# Designing a nanobody against a Pseudomonas response regulator

The target was a Pseudomonas response regulator, possibly a single domain of it: MQNKALRILVADEQHFHSMKIERDLNLLGYYRVAPVQSLRDLLQLVEYGDVPIDVLIVNAALGIQDHFDLISLCRYATQIRHALVYGQDLPAGFSCSAPAGRKVRANPTCLPDAASLRALMAQVDPWNRHLRRETASVH

The starting nanobody, numbered sequentially like the target, was: EVQLVESGGGLVQAGGSLRLSCVASGITSNLLKMAWYRQPPGNERDWVATIGYLSTTYADSVKGRFTVSRDNAKNTLYLQMNSLEPEDTATYYCWDPARGIWGQGTLVTVSS

All structures and outcomes below were computed from models of the interface rather than measured.

## Design 1

The starting binder, which served as the first template, was changed from N to S at position 30 in CDR1 and A to V at position 98 in CDR3. It had no reliable placement on the target, so neither old residue had known contacts.

Where these changes were made, predicted affinity stayed about level. The binder still could not be placed, and the template was kept.

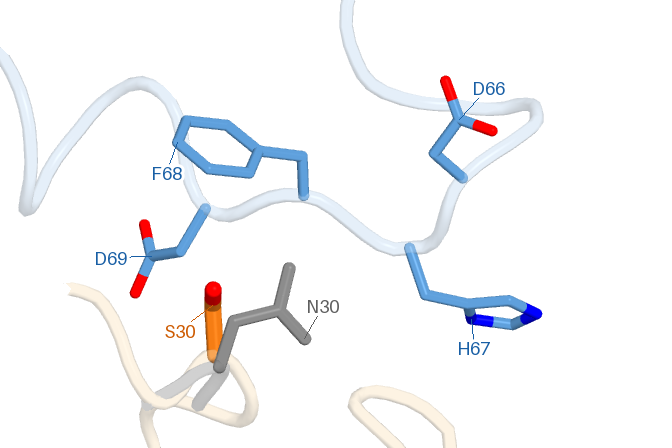
N to S at position 30 near target D66, H67, F68 and D69, with the old side chain gray, the new one orange and the target's residues blue. In every panel, a dashed line is a polar contact in that particular model; the description keeps to bonds found in a majority of the models.

## Design 2

Two CDR1 residues without assignable contacts were replaced: N to L at position 30 and L to D at position 32.

Binding was predicted to be essentially unchanged relative to the template, which was retained. Relocating the leucine and adding a charge produced no dependable binding mode.

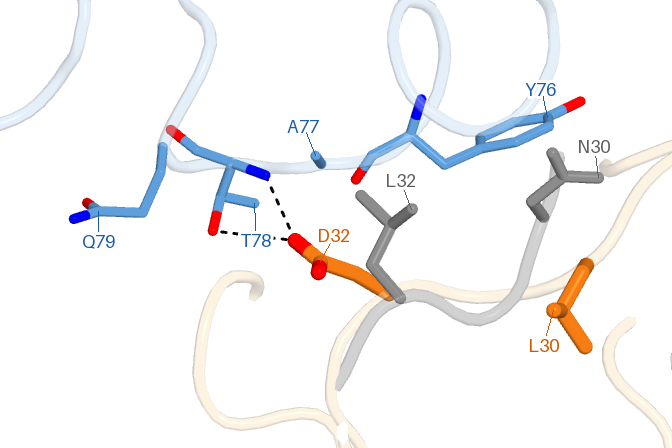
The changes at positions 30 and 32 near target Y76, A77, T78 and Q79, with the old binder laid onto the new pose.

## Design 3

The changes were T to G at position 28 and N to S at position 30, again at CDR1 sites with no established partners.

The pair merited attention because it greatly improved predicted binding, and this design became the template. Binder S30 lay against target D69 and hydrogen-bonded to it, while binder G28 grazed target S72. Glycine may have let the loop bend to bring the serine hydroxyl to the acidic residue. S30 had not sufficed in design 1, although there it was paired with V98.

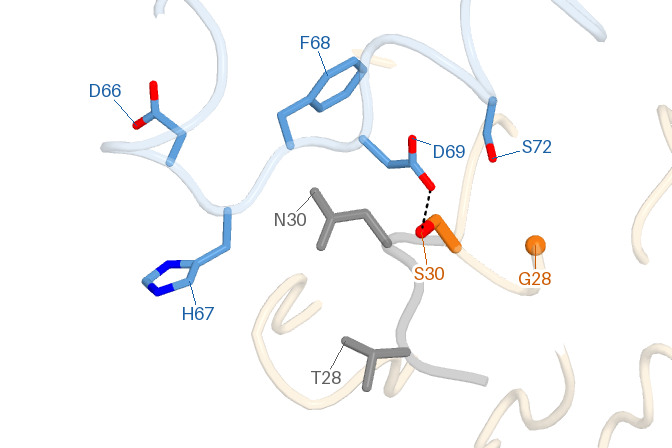
The changes at positions 28 and 30 beside target D66, H67, F68, D69 and S72.

## Design 4

L to I at position 32 was combined with S to I at position 55 in CDR2. The leucine had rested against target S72 and Y76, and the serine had hydrogen-bonded to target E47.

With these changes, the binder was expected to bind far less avidly, and the template stood. No reliable placement remained. Isoleucine branches closer to the backbone than leucine and lacks serine's hydroxyl, so either change could have been responsible.

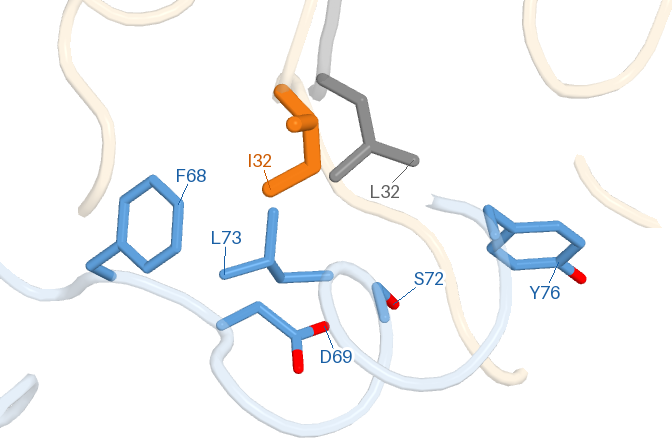
L to I at position 32 beside target F68, D69, S72, L73 and Y76.

## Design 5

CDR2 received Y to I at position 53 and S to T at position 55. The tyrosine had nestled among target L43, V46, E47, F68 and L73. Its backbone hydrogen-bonded to target E47, as did the serine.

Where these changes were made, predicted affinity fell steeply, and they were discarded. The binding mode became uncertain. Threonine kept a hydroxyl, so removal of the ring from a largely hydrophobic patch seemed the likelier cause.

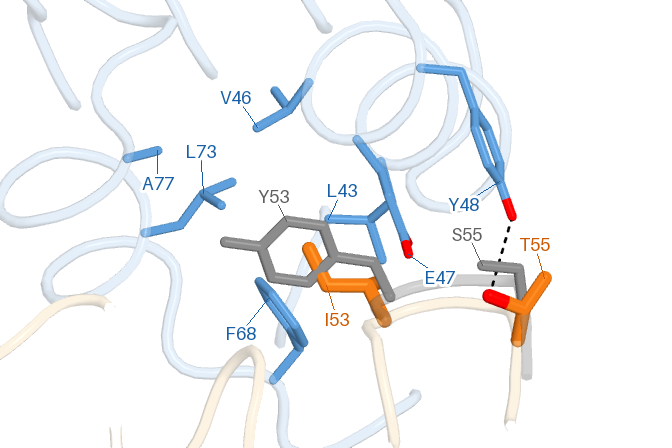
The changes at positions 53 and 55 among target L43, V46, E47, Y48, F68, L73 and A77.

## Design 6

G to H at position 52 accompanied L to F at position 54. The glycine had brushed target E47, while the leucine met target L43 and Q44 and made a backbone hydrogen bond to E47.

Predicted binding was much weakened relative to the template, which stayed. The binder could no longer be positioned with confidence, perhaps because the added rings crowded CDR2 near target E47.

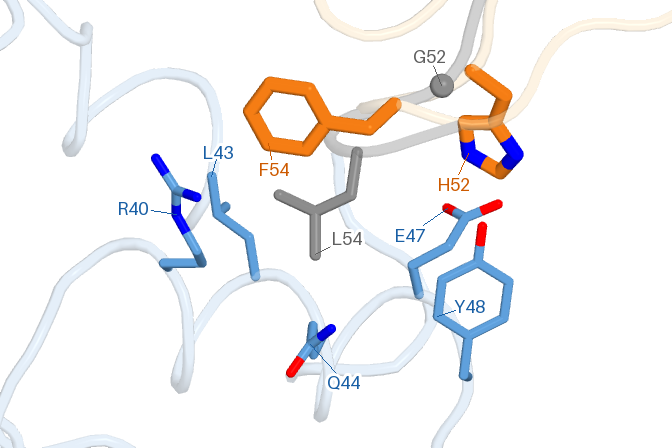
The changes at positions 52 and 54 beside target R40, L43, Q44, E47 and Y48.

## Design 7

L to I at position 32 was paired with K to R at position 33. The leucine had contacted target S72 and Y76, and the lysine had only skimmed target E47.

The pair was instructive because it severely impaired predicted binding, and it was dropped. Although both changes were conservative, no firm placement survived. I32 was shared with design 4, suggesting that shape mattered there, though it was never tested alone.

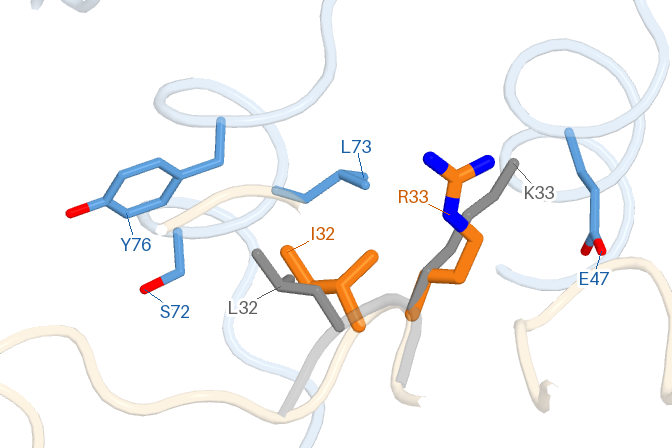
The changes at positions 32 and 33 near target E47, S72, L73 and Y76, with the variant laid onto the earlier design's pose.

## Design 8

CDR3 received A to L at position 98 and G to K at position 100. The alanine had touched target Y76, and the glycine had no consistent partner.

With these changes, the binder was expected to bind more avidly, and it became the template. Binder L98 still met target Y76, K100 found no steady partner, and binder L32 additionally reached target L73. The larger leucine plausibly covered the tyrosine ring better, but a contribution from the lysine could not be excluded.

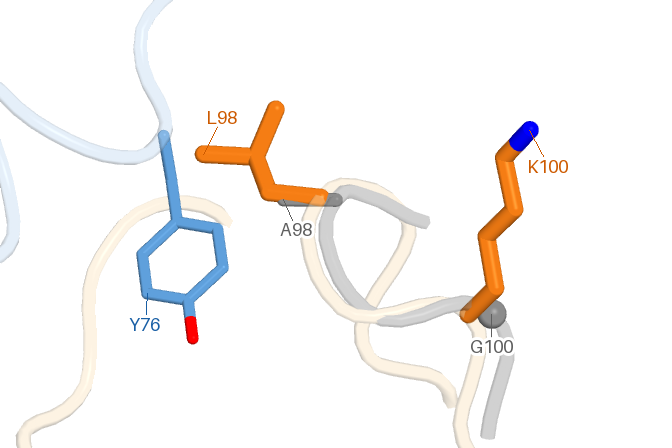
The changes at positions 98 and 100, shown with target Y76.

## Design 9

The changes were L to I at position 54 and S to R at position 55. The leucine had lain against target R40, L43, Q44 and Y48. Its backbone and the serine both hydrogen-bonded to target E47.

Where these changes were made, predicted affinity was roughly preserved, and the template was kept. Binder I54 reproduced the leucine's contacts, while R55 bonded to target E47 through its backbone and leaned on target Y48. The serine hydroxyl therefore appeared dispensable in this setting.

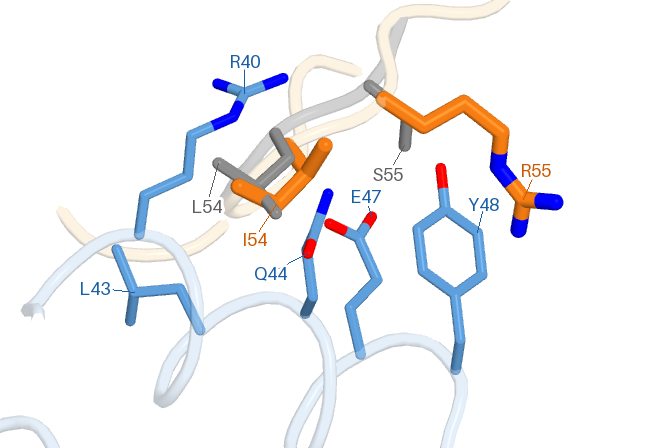
The changes at positions 54 and 55 beside target R40, L43, Q44, E47 and Y48.

## Design 10

S to A at position 30 was joined by S to T at position 55. These serines had hydrogen-bonded to target D69 and E47, respectively.

Predicted binding was weakened relative to the template, so neither change was adopted. Binder A30 touched target D69 without a hydrogen bond, whereas T55 bonded to target E47 and Y48. Binder Y53 also lost target F68, and binder L54 lost its packing with target Y48. The missing hydroxyl at position 30 was a plausible cause, though threonine might have shifted CDR2.

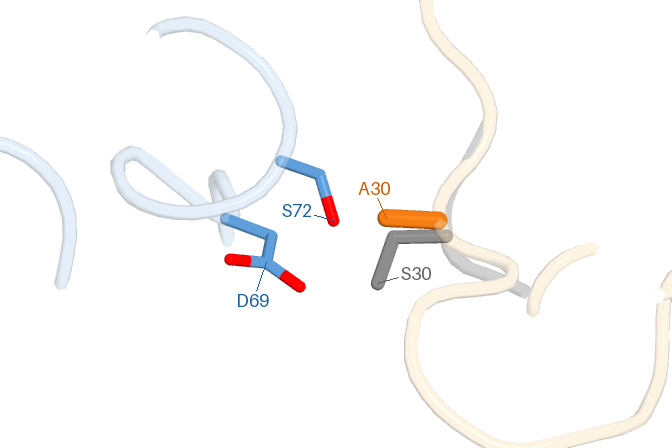
S to A at position 30 beside target D69 and S72.

## Design 11

L to F at position 32 came with Y to K at position 53. The leucine had contacted target S72, L73 and Y76, and the tyrosine had covered target L43, V46, E47, F68 and L73.

The pair deserved notice because it badly impaired predicted binding, and it was rejected. The placement became unreliable. A charged lysine probably suited the hydrophobic patch poorly, and phenylalanine may have been too bulky.

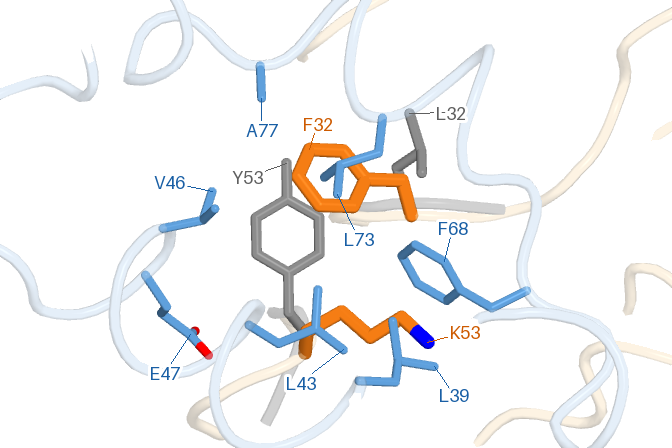
The changes at positions 32 and 53 near target L39, L43, V46, E47, F68, L73 and A77, with the variant laid onto the earlier design's pose.

## Design 12

The changes were L to E at position 32, which had met target S72, L73 and Y76, and S to N at position 55, which had bonded to target E47.

With these changes, the binder was expected to bind much less avidly, leaving the template in place. No trustworthy pose emerged. Glutamate probably paid a price for bringing charge to a mostly nonpolar surface, although asparagine's role was unresolved.

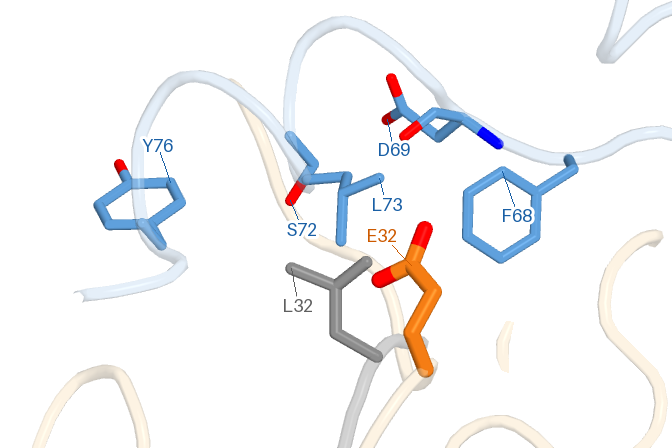
L to E at position 32 beside target F68, D69, S72, L73 and Y76.

## Design 13

Y to I at position 53 was combined with L to M at position 54. The tyrosine had spanned target L43, V46, E47, F68 and L73, and the leucine target R40, L43, Q44 and Y48.

Where these changes were made, predicted affinity dropped sharply, and the template remained. Both backbone bonds to target E47 persisted, and binder M54 kept the leucine's partners, but I53 no longer reached target V46, F68 or L73. Binder L32 lost target Y76, while binder R99 gained a hydrogen bond to target S72. As in design 5, isoleucine seemed too small to replace the ring.

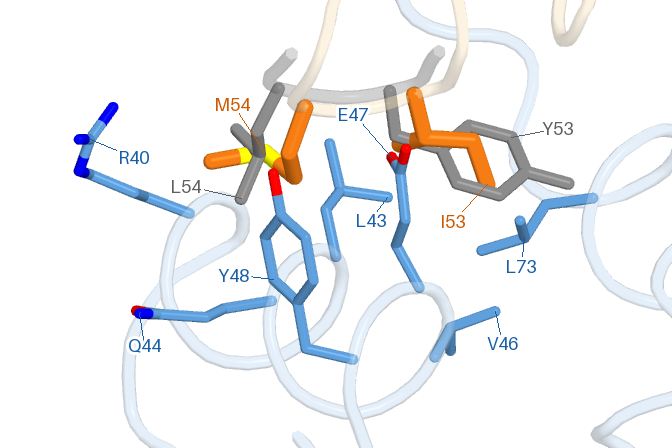
The changes at positions 53 and 54 among target R40, L43, Q44, V46, E47, Y48 and L73.

## Design 14

G to T at position 28 accompanied L to V at position 98. The glycine had grazed target S72, and the leucine had rested on target Y76.

Predicted binding was greatly weakened relative to the template, which was retained. Binder V98 still met target Y76, and T28 skimmed target D69 and S72. However, binder S30 lost its hydrogen bond to target D69, binder L32 lost target Y76, and binder Y53 lost target F68. Threonine may have restricted CDR1, but, as in design 1, its effect could not be separated from valine's.

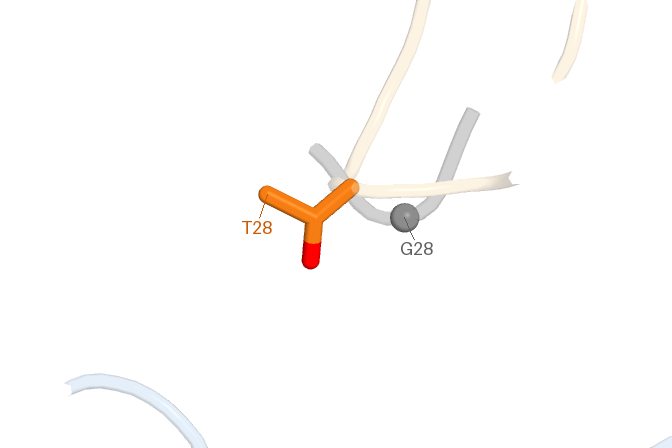
G to T at position 28, with no target residue close enough to be drawn.

## Design 15

The changes were Y to G at position 53 and L to I at position 54. The tyrosine had occupied the patch around target V46, F68 and L73, and the leucine the neighboring surface around target Q44 and Y48.

The pair was informative because it strongly impaired predicted binding, and it was set aside. The binder lost its defined placement. Since I54 had been tolerated in design 9, removing the aromatic side chain was the probable cause.

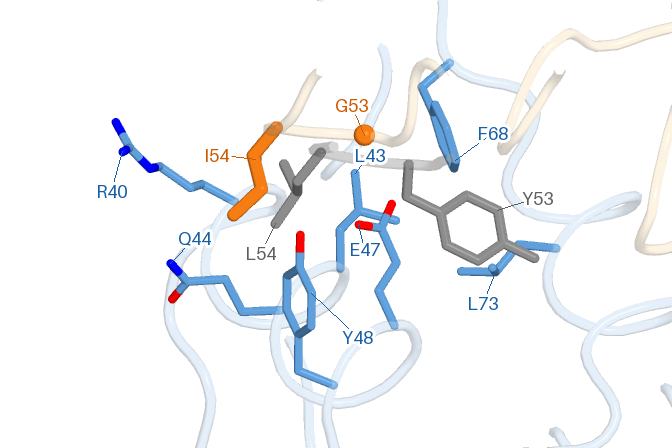
The changes at positions 53 and 54 among target R40, L43, Q44, E47, Y48, F68 and L73.

## Design 16

CDR1 received S to A at position 29 and L to I at position 31. Neither old residue had touched the target consistently.

With these changes, the binder was expected to bind more avidly, and it became the template. Neither new residue made a steady contact. Binder R99 gained a hydrogen bond to target S72, while binder L32 lost target L73 and Y76 and binder Y53 lost target F68. These contacts did not explain the gain, which may have reflected loop shape.

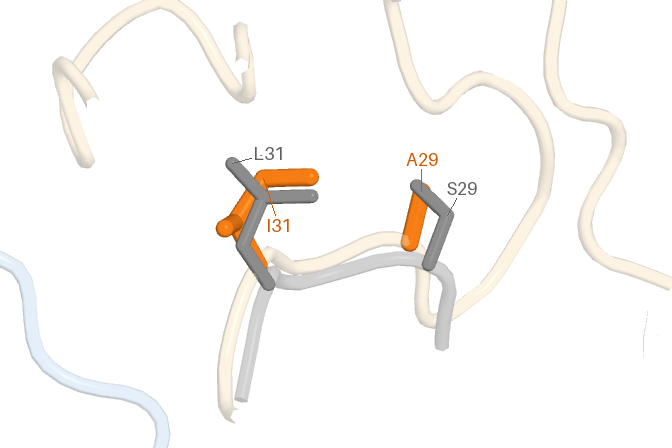
The changes at positions 29 and 31, with no target residue close enough to be drawn.

## Design 17

Y to F at position 53 was paired with P to I at position 97 in CDR3. The tyrosine had contacted target L43, V46, E47 and L73, and the proline had no regular partner.

Where these changes were made, predicted affinity held about steady, and the template was kept. Binder F53 retained those contacts and the backbone bond to target E47, and added target F68. Binder L54 reached target R40, while I97 made no steady contact. The ring at position 53 apparently mattered more than its hydroxyl.

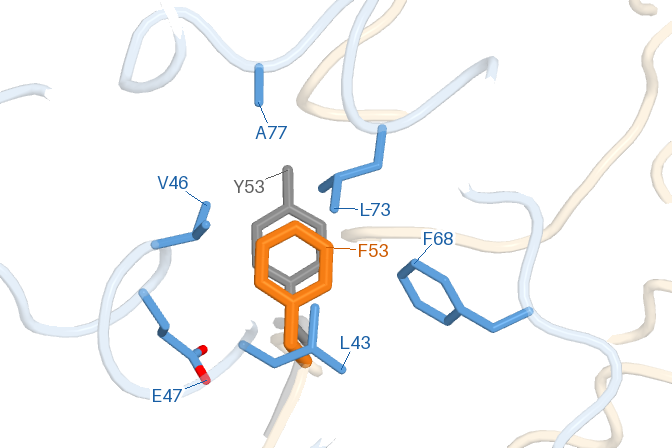
Y to F at position 53 among target L43, V46, E47, F68, L73 and A77.

## What the predictions favored

Design 16 was the best overall, with a confidently modelled interface and far better predicted binding than the start. It carried G28, A29, S30, I31, L98 and K100.

Its sequence was: EVQLVESGGGLVQAGGSLRLSCVASGIGASILKMAWYRQPPGNERDWVATIGYLSTTYADSVKGRFTVSRDNAKNTLYLQMNSLEPEDTATYYCWDPLRKIWGQGTLVTVSS

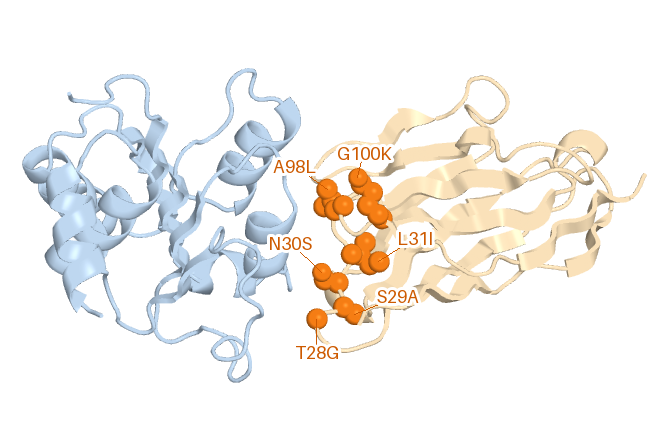
The final complex, with the target pale blue, the binder pale orange and side chains that differ from the start as orange spheres.

The predictions favored an aromatic ring, Y or F, at binder position 53 against target L43, V46 and L73. An aliphatic L or I suited position 54, and the backbones of both positions bonded to target E47. Position 55 accepted S or, alongside I54, R.

In CDR1, they favored glycine at 28, a serine at 30 bonding to target D69, and leucine at 32, which finally lay against target F68 and S72. In CDR3, L98 and R99 met target Y76, with R99 also bonding to target S72. Binder framework residues N72 and A73 rested on target H67, but were never varied.

The predictions argued against nonaromatic residues at binder position 53, replacing L32, removing the hydroxyl at 30, adding rings at 52 and 54 together, and combining T28 with V98. Because every change was made in a pair, these single-position preferences remained inferences.